Designing a minibinder against a Lactiplantibacillus phage protein

The target is a phage protein from Lactiplantibacillus, or possibly one domain of it.

Target sequence: MSDVIKLEVPSDSMTFEIGDKSYTVSFADKSFAVFTDQYNDIKMAEVKLQQELHHRSVELTDKEAQLEKDMINEPMTALDHKKQILQRRYLRMYDDIQNKYKLEAKERFYQLLDGMFGKNAGKELYHTCNDSMVVFAKVVAQIMINVEQHTDISDYRDKYLQSITELRKNEQ

The site is a helical surface. The target's Leu60, Leu91, Tyr94 and Val134 offer hydrophobic contact, while its Gln50, His54, Thr61, Asp95, Gln98 and Lys102 offer polar partners. The binder has 73 residues.

Starting binder: SISFLAFQMLSFEYIIKGEPIKDSNRKAYKTLYNIFKMALEKAEKEEGLTEEDKKIIEHAKEVLKKMKEKLNQ

Computed backbone of the complex, before any changes:
Amino acid sequence: MSDVIKLEVPSDSMTFEIGDKSYTVSFADKSFAVFTDQYNDIKMAEVKLQQELHHRSVELTDKEAQLEKDMINEPMTALDHKKQILQRRYLRMYDDIQNKYKLEAKERFYQLLDGMFGKNAGKELYHTCNDSMVVFAKVVAQIMINVEQHTDISDYRDKYLQSITELRKNEQ
Amino acid sequence: SISFLAFQMLSFEYIIKGEPIKDSNRKAYKTLYNIFKMALEKAEKEEGLTEEDKKIIEHAKEVLKKMKEKLNQ
Repeated sequence: MSDVIKLEVPSDSMTFEIGDKSYTVSFADKSFAVFTDQYNDIKMAEVKLQQELHHRSVELTDKEAQLEKDMINEPMTALDHKKQILQRRYLRMYDDIQNKYKLEAKERFYQLLDGMFGKNAGKELYHTCNDSMVVFAKVVAQIMINVEQHTDISDYRDKYLQSITELRKNEQ
Repeated sequence: SISFLAFQMLSFEYIIKGEPIKDSNRKAYKTLYNIFKMALEKAEKEEGLTEEDKKIIEHAKEVLKKMKEKLNQ
């Protein structure tokens, strides 16, 4: 009769206590790279948001300068009034741009968290964050800090983020 | 809107902690600062603000002051 040898299979995983629930991520060979890439896509989308807001601010600056030229002989109160109208129009535009980003970012956060913790984890965590993208983004950032500290890939991440930073600088 | 203030503060806090604003970007950031200020002034006049909304508004005032200082560097 052969003996049965019991081997414990090591499991590289992390468990997070968030709200009143536990969320566990398991690190298979490819899953860490997938999570890192998904999170970097989220950070890339924020860079694109800031580039768009900056672009619109340049546009507004140019339009305000043109108003000053066009109204050089007008009272300052009339110029200020037209500037305020223009600024209110751009405020609505900025709000629309941010809202589009928030919807797209929320879907990316869902994909990341569902991949890490299982089906519907993203929606559960968003609700735990009181449906606040600001709180949600902070929670996801804390999760990813711990995930990245758990592995010895900090040098690779730093080099990748440095490359993204240089790309952002060159696109301006 | 209150949502605009909350989200834009994250970007401004990054700028405040970072390197001095490049001269080529200063005017565009000043314009964005002015839009944020206008949104804050409108938010202060809103009725029915929650306690969380009031906290966002108070934080936005702090960020506005620091951003003004950053723009003057």

The binder's first helix lays Phe4 and Phe7 against the target around Gln98, and its second brings Ile35, Met38 and Ala39 onto the target's Leu91. All structures here are computed, and every verdict on binding comes from a prediction of the interface, not from an experiment.

1. With Ser11Tyr/Lys42Glu, the binder's predicted hold on the target is tighter. Ser11 hydrogen-bonds to the target's Gln50, and the larger tyrosine packs against that residue instead. Lys42 only grazes the target's Leu91, whereas glutamate forms a salt bridge with its Arg88. Swapping a like charge for an opposite one is an appealing explanation, but either replacement could be responsible. Both are carried forward.

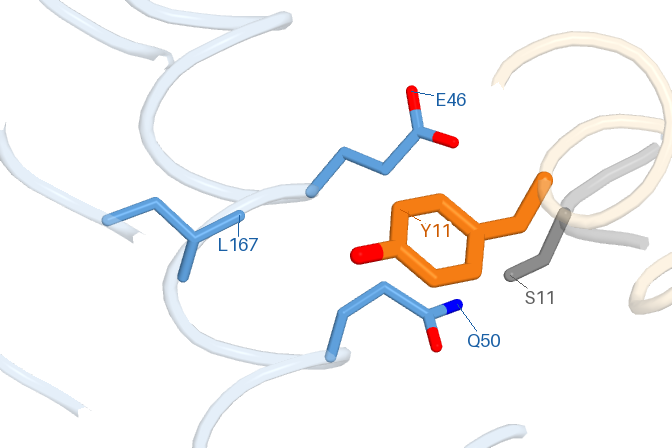
Ser11Tyr near the target's Glu46, Gln50 and Leu167, with the old side chain gray, the new one orange and target residues blue. Only one of the repeated predictions is pictured each time, with dashes for its possible hydrogen bonds; a bond that most other predictions lack is treated as absent in the text.

2. Versus the best design so far, Ala6Lys/Ile35Leu is predicted to bind far worse. Ala6 sits against the target's Val134, and Ile35 nestles among its Leu60, Gln87, Leu91 and Tyr94. The variant has no reliable docked position, so its contacts cannot be read. A long, charged lysine may fit poorly against valine, and leucine may alter the packing. Neither is kept.

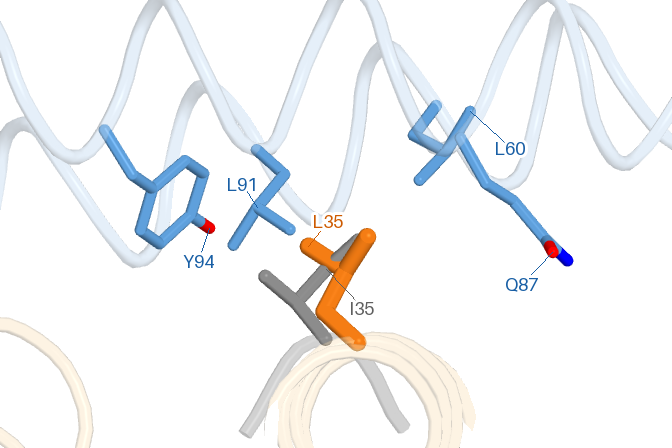
Ile35Leu among the target's Leu60, Gln87, Leu91 and Tyr94.

3. Predicted binding under Glu19Ile/Glu42Lys is impaired, and the pair is dropped. Glu19 lies in a binder loop with no lasting target contact, while Glu42 pairs with the target's Arg88. The variant cannot be placed with confidence. Restoring a positive charge beside the arginine is a plausible cause, though the loop replacement may contribute.

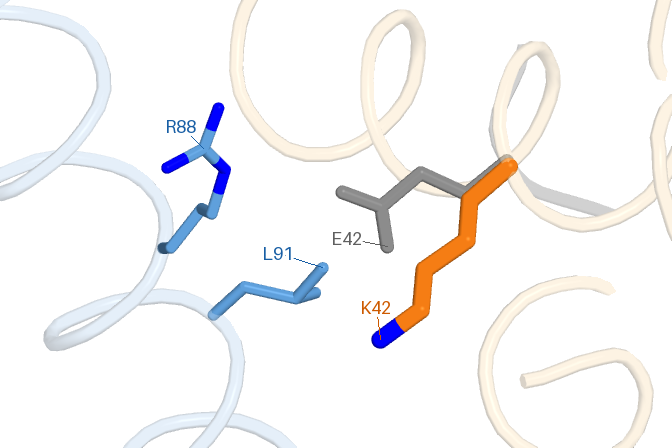
Glu42Lys beside the target's Arg88 and Leu91.

4. The Ser3Leu/Ala39Glu variant is expected to bind the target far worse. Ser3, in the first helix, hydrogen-bonds to the target's Lys102, which a leucine side chain cannot do. Ala39, in the second, rests on the target's Leu91, an unpromising neighbor for a carboxylate. The docking is again uncertain, so these reasons remain inferences, and both replacements are discarded.

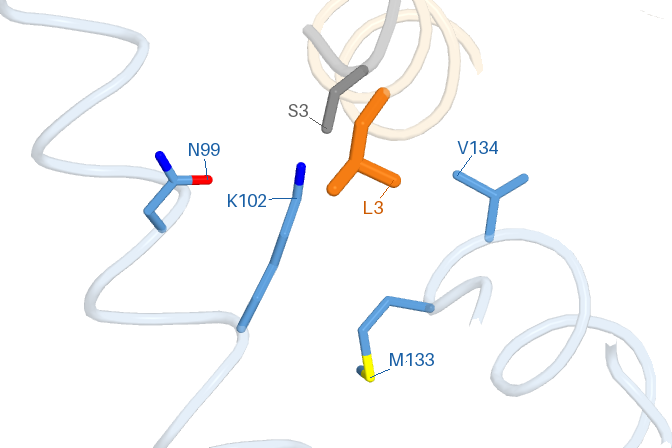
Ser3Leu near the target's Asn99, Lys102, Met133 and Val134, with the variant superimposed on the earlier design's pose.

5. Set against the best design so far, Gln8Phe/Ala28Asp is inferior in predicted binding. Gln8 hydrogen-bonds to the target's Gln98; phenylalanine gives this up and packs against the target's Leu53, as Tyr11 now does too. Asp28 keeps alanine's contact with the target's His54, adds Val58, and makes a backbone hydrogen bond with Ser57 and a hydrogen bond with Thr61. The binder's Ser1, however, loses its bond to the target's Asp95. The polar links lost at the binder's N-terminal end may outweigh the gains. The variant is set aside.

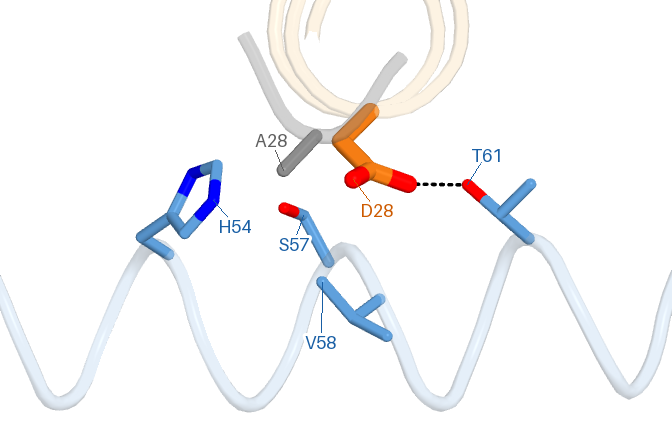
Ala28Asp with the target's His54, Ser57, Val58 and Thr61.

6. Tyr14Leu/Ile35Leu gives a binder modelled as looser than the best design so far. Neither residue at position 14 touches the target consistently. Leu35 still meets the target's Leu60, Gln87 and Tyr94 but misses Leu91, while the binder's Asn25 gains packing on the target's His54. Both variants containing Leu35 fare worse, hinting that its shape suits this spot less well, although it is never tested alone. Neither replacement is retained.

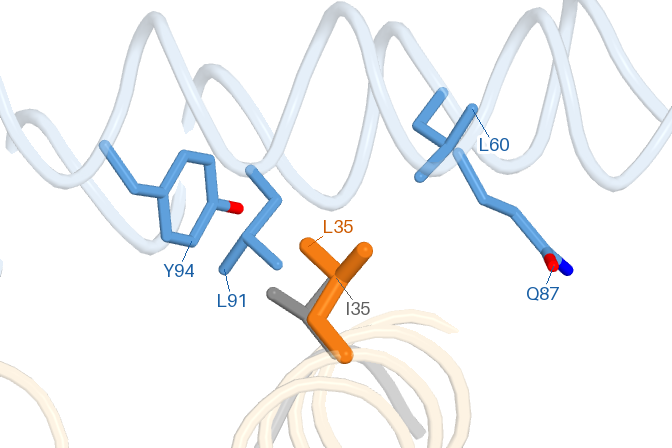
Ile35Leu with the target's Leu60, Gln87, Leu91 and Tyr94.

7. With Met38Leu, the computed hold on the target is tighter. Both side chains lie against the target's Gln87, Arg88 and Leu91, so the contacts alone do not explain the gain. Leucine is less flexible than methionine and may give up less freedom in filling the same space. As the sole replacement it earns the credit, and it is carried forward.

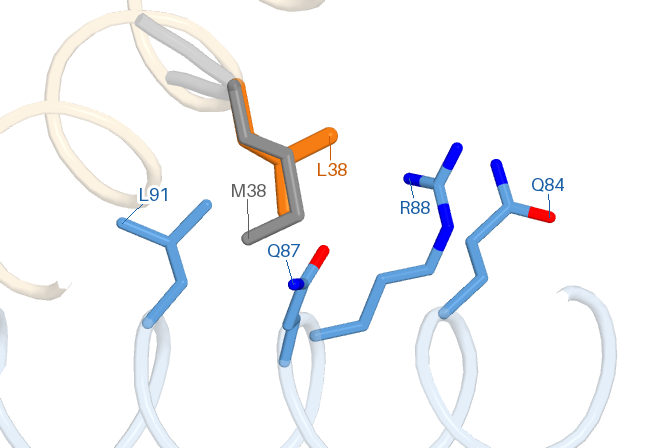
Met38Leu against the target's Gln84, Gln87, Arg88 and Leu91.

8. Versus the best design so far, Phe4Val/Ile35Val is predicted to bind about equally well. Phe4 spans the target's Leu91, Tyr94, Asp95 and Gln98, of which valine reaches only Asp95. Val35 keeps the target's Gln87, Leu91 and Tyr94 but loses Leu60. The binder's Phe36 now meets the target's Tyr94, Leu38 trades the target's Leu91 for Gln84, and Gln8 loses a hydrogen bond to the target's Gln50. Repacking may compensate for the smaller side chains. With no clear gain, Phe4 and Ile35 stay.

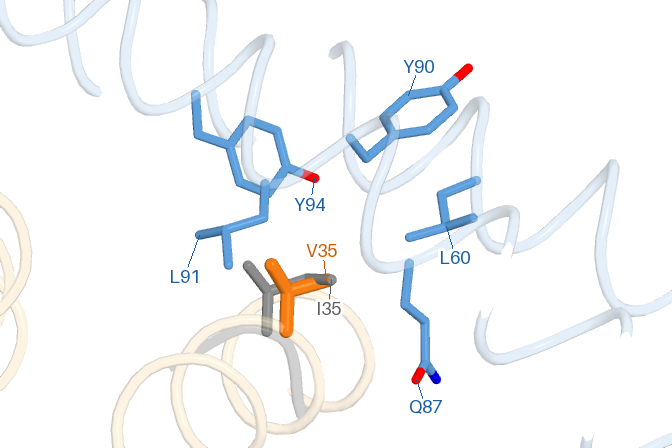
Ile35Val near the target's Leu60, Gln87, Tyr90, Leu91 and Tyr94.

9. Predicted binding under Tyr14Gln/Tyr29His is improved. Gln14 brushes the target's Glu46 and Gln172, where tyrosine has no steady contact. Tyr29 only skims the target's His54, whereas His29 hydrogen-bonds to the backbone of its Glu171. The binder's Ile15 and Glu19 also gain backbone hydrogen bonds to the target's Gln172, and Lys22 bonds to the backbone of its Lys169. Smaller polar residues may make room for the target's C-terminus, though chain ends are often mobile. Both replacements are carried forward.

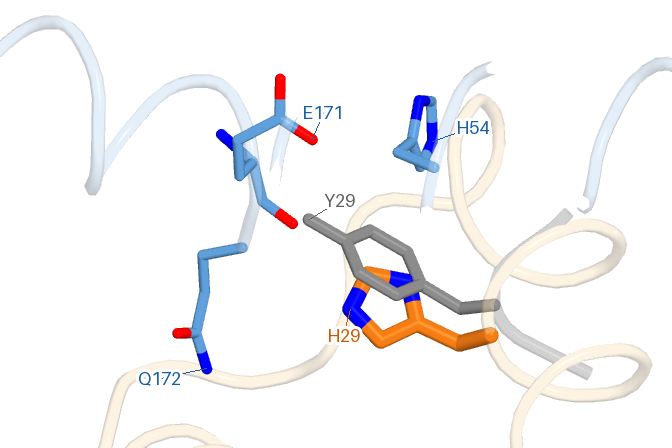
Tyr29His with the target's His54, Glu171 and Gln172.

10. The Phe4Gly/Leu32Tyr variant is expected to bind the target worse. Glycine gives up the ring's broad packing and only just reaches the target's Gln98. Tyr32 keeps leucine's contact with the target's Tyr94 and adds Leu53. The binder's Ser1 and Gln8 lose their hydrogen bonds to the target's Asp95 and Gln98, and Ala28 shifts from the target's His54 to Val58. Since valine at position 4 was tolerated alongside Val35, losing the ring may not be the whole story: glycine could loosen the helix, or Tyr32 could displace it. Neither is kept.

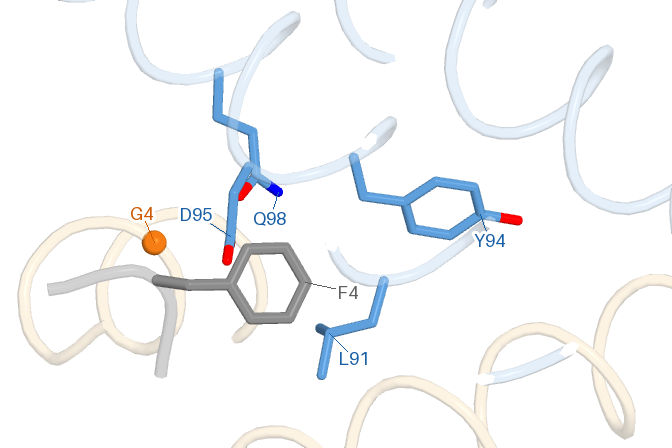
Phe4Gly facing the target's Leu91, Tyr94, Asp95 and Gln98.

11. Set against the best design so far, Tyr11Lys/Glu19Gln is essentially indistinguishable in predicted binding. Lysine preserves the packing on the target's Gln50 and adds a salt bridge to its Glu171. Gln19 keeps the backbone hydrogen bond to the target's Gln172, and the binder's Asn25 and His29 gain bonds to the target's C-terminal backbone. These links bring no net benefit, perhaps because they are exposed to water. The variant is not adopted.

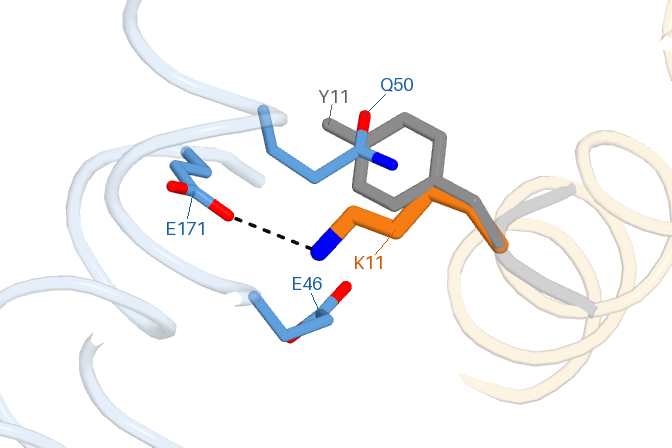
Tyr11Lys near the target's Glu46, Gln50 and Glu171.

12. Glu19Met/Thr31Ser gives a binder modelled as tighter than the best design so far. Met19 loses the bond to the target's Gln172 and makes no lasting contact. Ser31 gives up threonine's packing on the target's Leu60 and hydrogen bond to Thr61, but stays against Ser57 and bonds to its backbone. Nearby, Tyr11 gains a hydrogen bond to the target's His54, His29 packs against that same residue, and Leu32 reaches the target's Leu53. The smaller serine may let the second helix settle differently, though its effect is not isolated. Both replacements are carried forward.

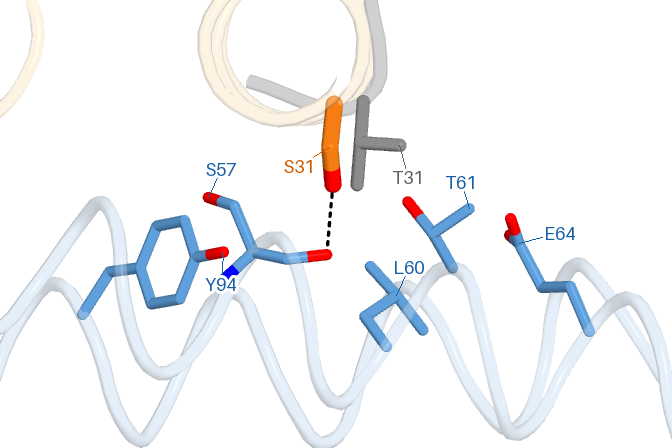
Thr31Ser with the target's Ser57, Leu60, Thr61, Glu64 and Tyr94.

13. With Gln8Met, the predicted hold on the target is far looser. Gln8 bridges the target's Gln50 and Gln98 through hydrogen bonds, while methionine merely grazes its Leu53. Phe4 loses the target's Asp95 and Gln98, and Phe7 loses its Tyr101. A new bond from Ser3 to the target's Gln98 and packing of Ala28 on its Ser57 and Val58 do not compensate. The glutamine amide apparently helps seat the first helix, consistent with the Phe8 result, and it stays.

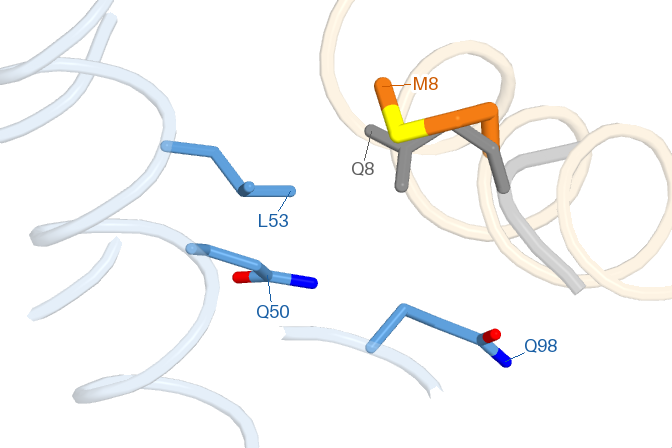
Gln8Met among the target's Gln50, Leu53 and Gln98.

14. Versus the best design so far, Lys30Glu is predicted to bind about as well. Neither side chain at this second-helix position holds a contact with the target, which probably explains why reversing the charge matters so little. Ser1 loses its hydrogen bond to the target's Asp95 at no evident cost, suggesting that this bond is dispensable. Lys30 remains.

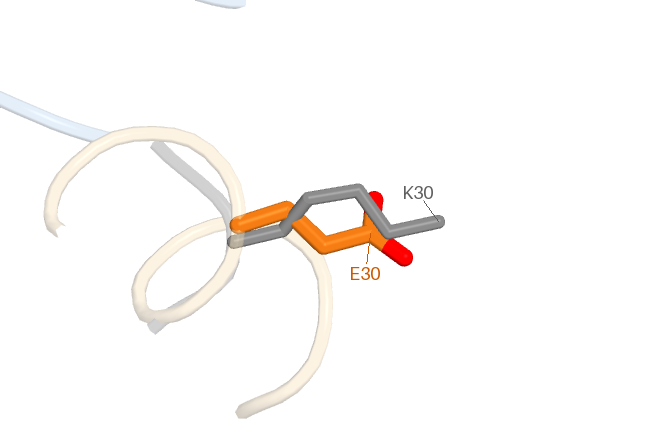
Lys30Glu, with no target residue close enough to be drawn.

15. Predicted binding under Gln8Met/Met19Glu is severely impaired. Met8 again trades the bonds to the target's Gln50 and Gln98 for a glancing contact with Leu53, and position 19 stays clear of the target with either residue. Phe4 loses the target's Gln98, and Phe7 leaves its Tyr101 and Lys102 for Leu53, although Ser31 gains a bond to the target's Thr61. Gln8Met alone already causes a large predicted loss, and restoring Glu19 does not rescue it. Neither is kept.

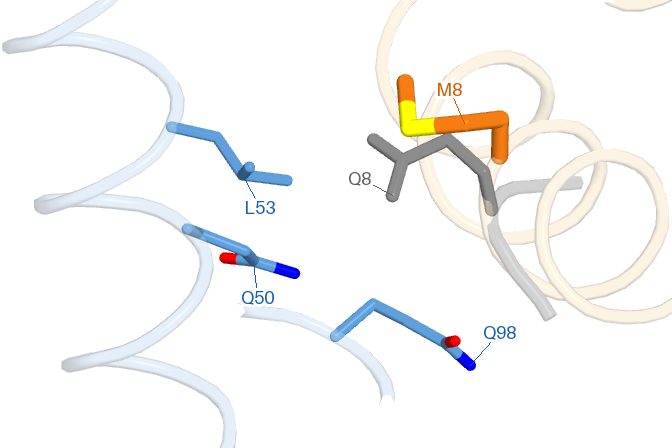
Gln8Met beside the target's Gln50, Leu53 and Gln98.

The best design overall is variant 12, which differs from the start by Ser11Tyr/Tyr14Gln/Glu19Met/Tyr29His/Thr31Ser/Met38Leu/Lys42Glu. It is predicted to bind far better than the starting design, and its interface is modelled with confidence.

Final binder: SISFLAFQMLYFEQIIKGMPIKDSNRKAHKSLYNIFKLALEEAEKEEGLTEEDKKIIEHAKEVLKKMKEKLNQ

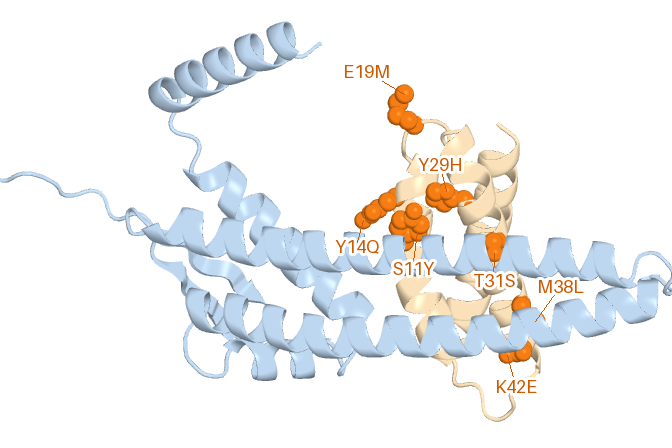
The whole final complex, with the target pale blue, the binder pale orange and side chains that differ from the start as orange spheres.

The predictions favor hydrophobic packing held in register by polar side chains. On the binder's first helix, the clearest preference is for Gln8, bridging the target's Gln50 and Gln98. Around it, Ser3 bonds to the target's Lys102, Phe4 and Phe7 pack around its Gln98, and Leu10 covers its Val134. Position 11 accepts tyrosine or lysine against the target's Gln50.

On the second helix, the predictions favor branched hydrophobic residues, Ile35 and Leu38, on the target's Leu91 patch, and an acidic Glu42 opposite its Arg88. Gln14, His29, Met19 and Ser31 belong to favored pairs, with their individual contributions unresolved. Contacts with the target's C-terminus are absent from the final interface and appear optional.

Above all, the predictions argue against a hydrophobic residue at binder position 8. On the weaker evidence of paired replacements, they also disfavor charges at the small positions 6 and 39, leucine at 3 or 35, glycine at 4 and lysine at 42.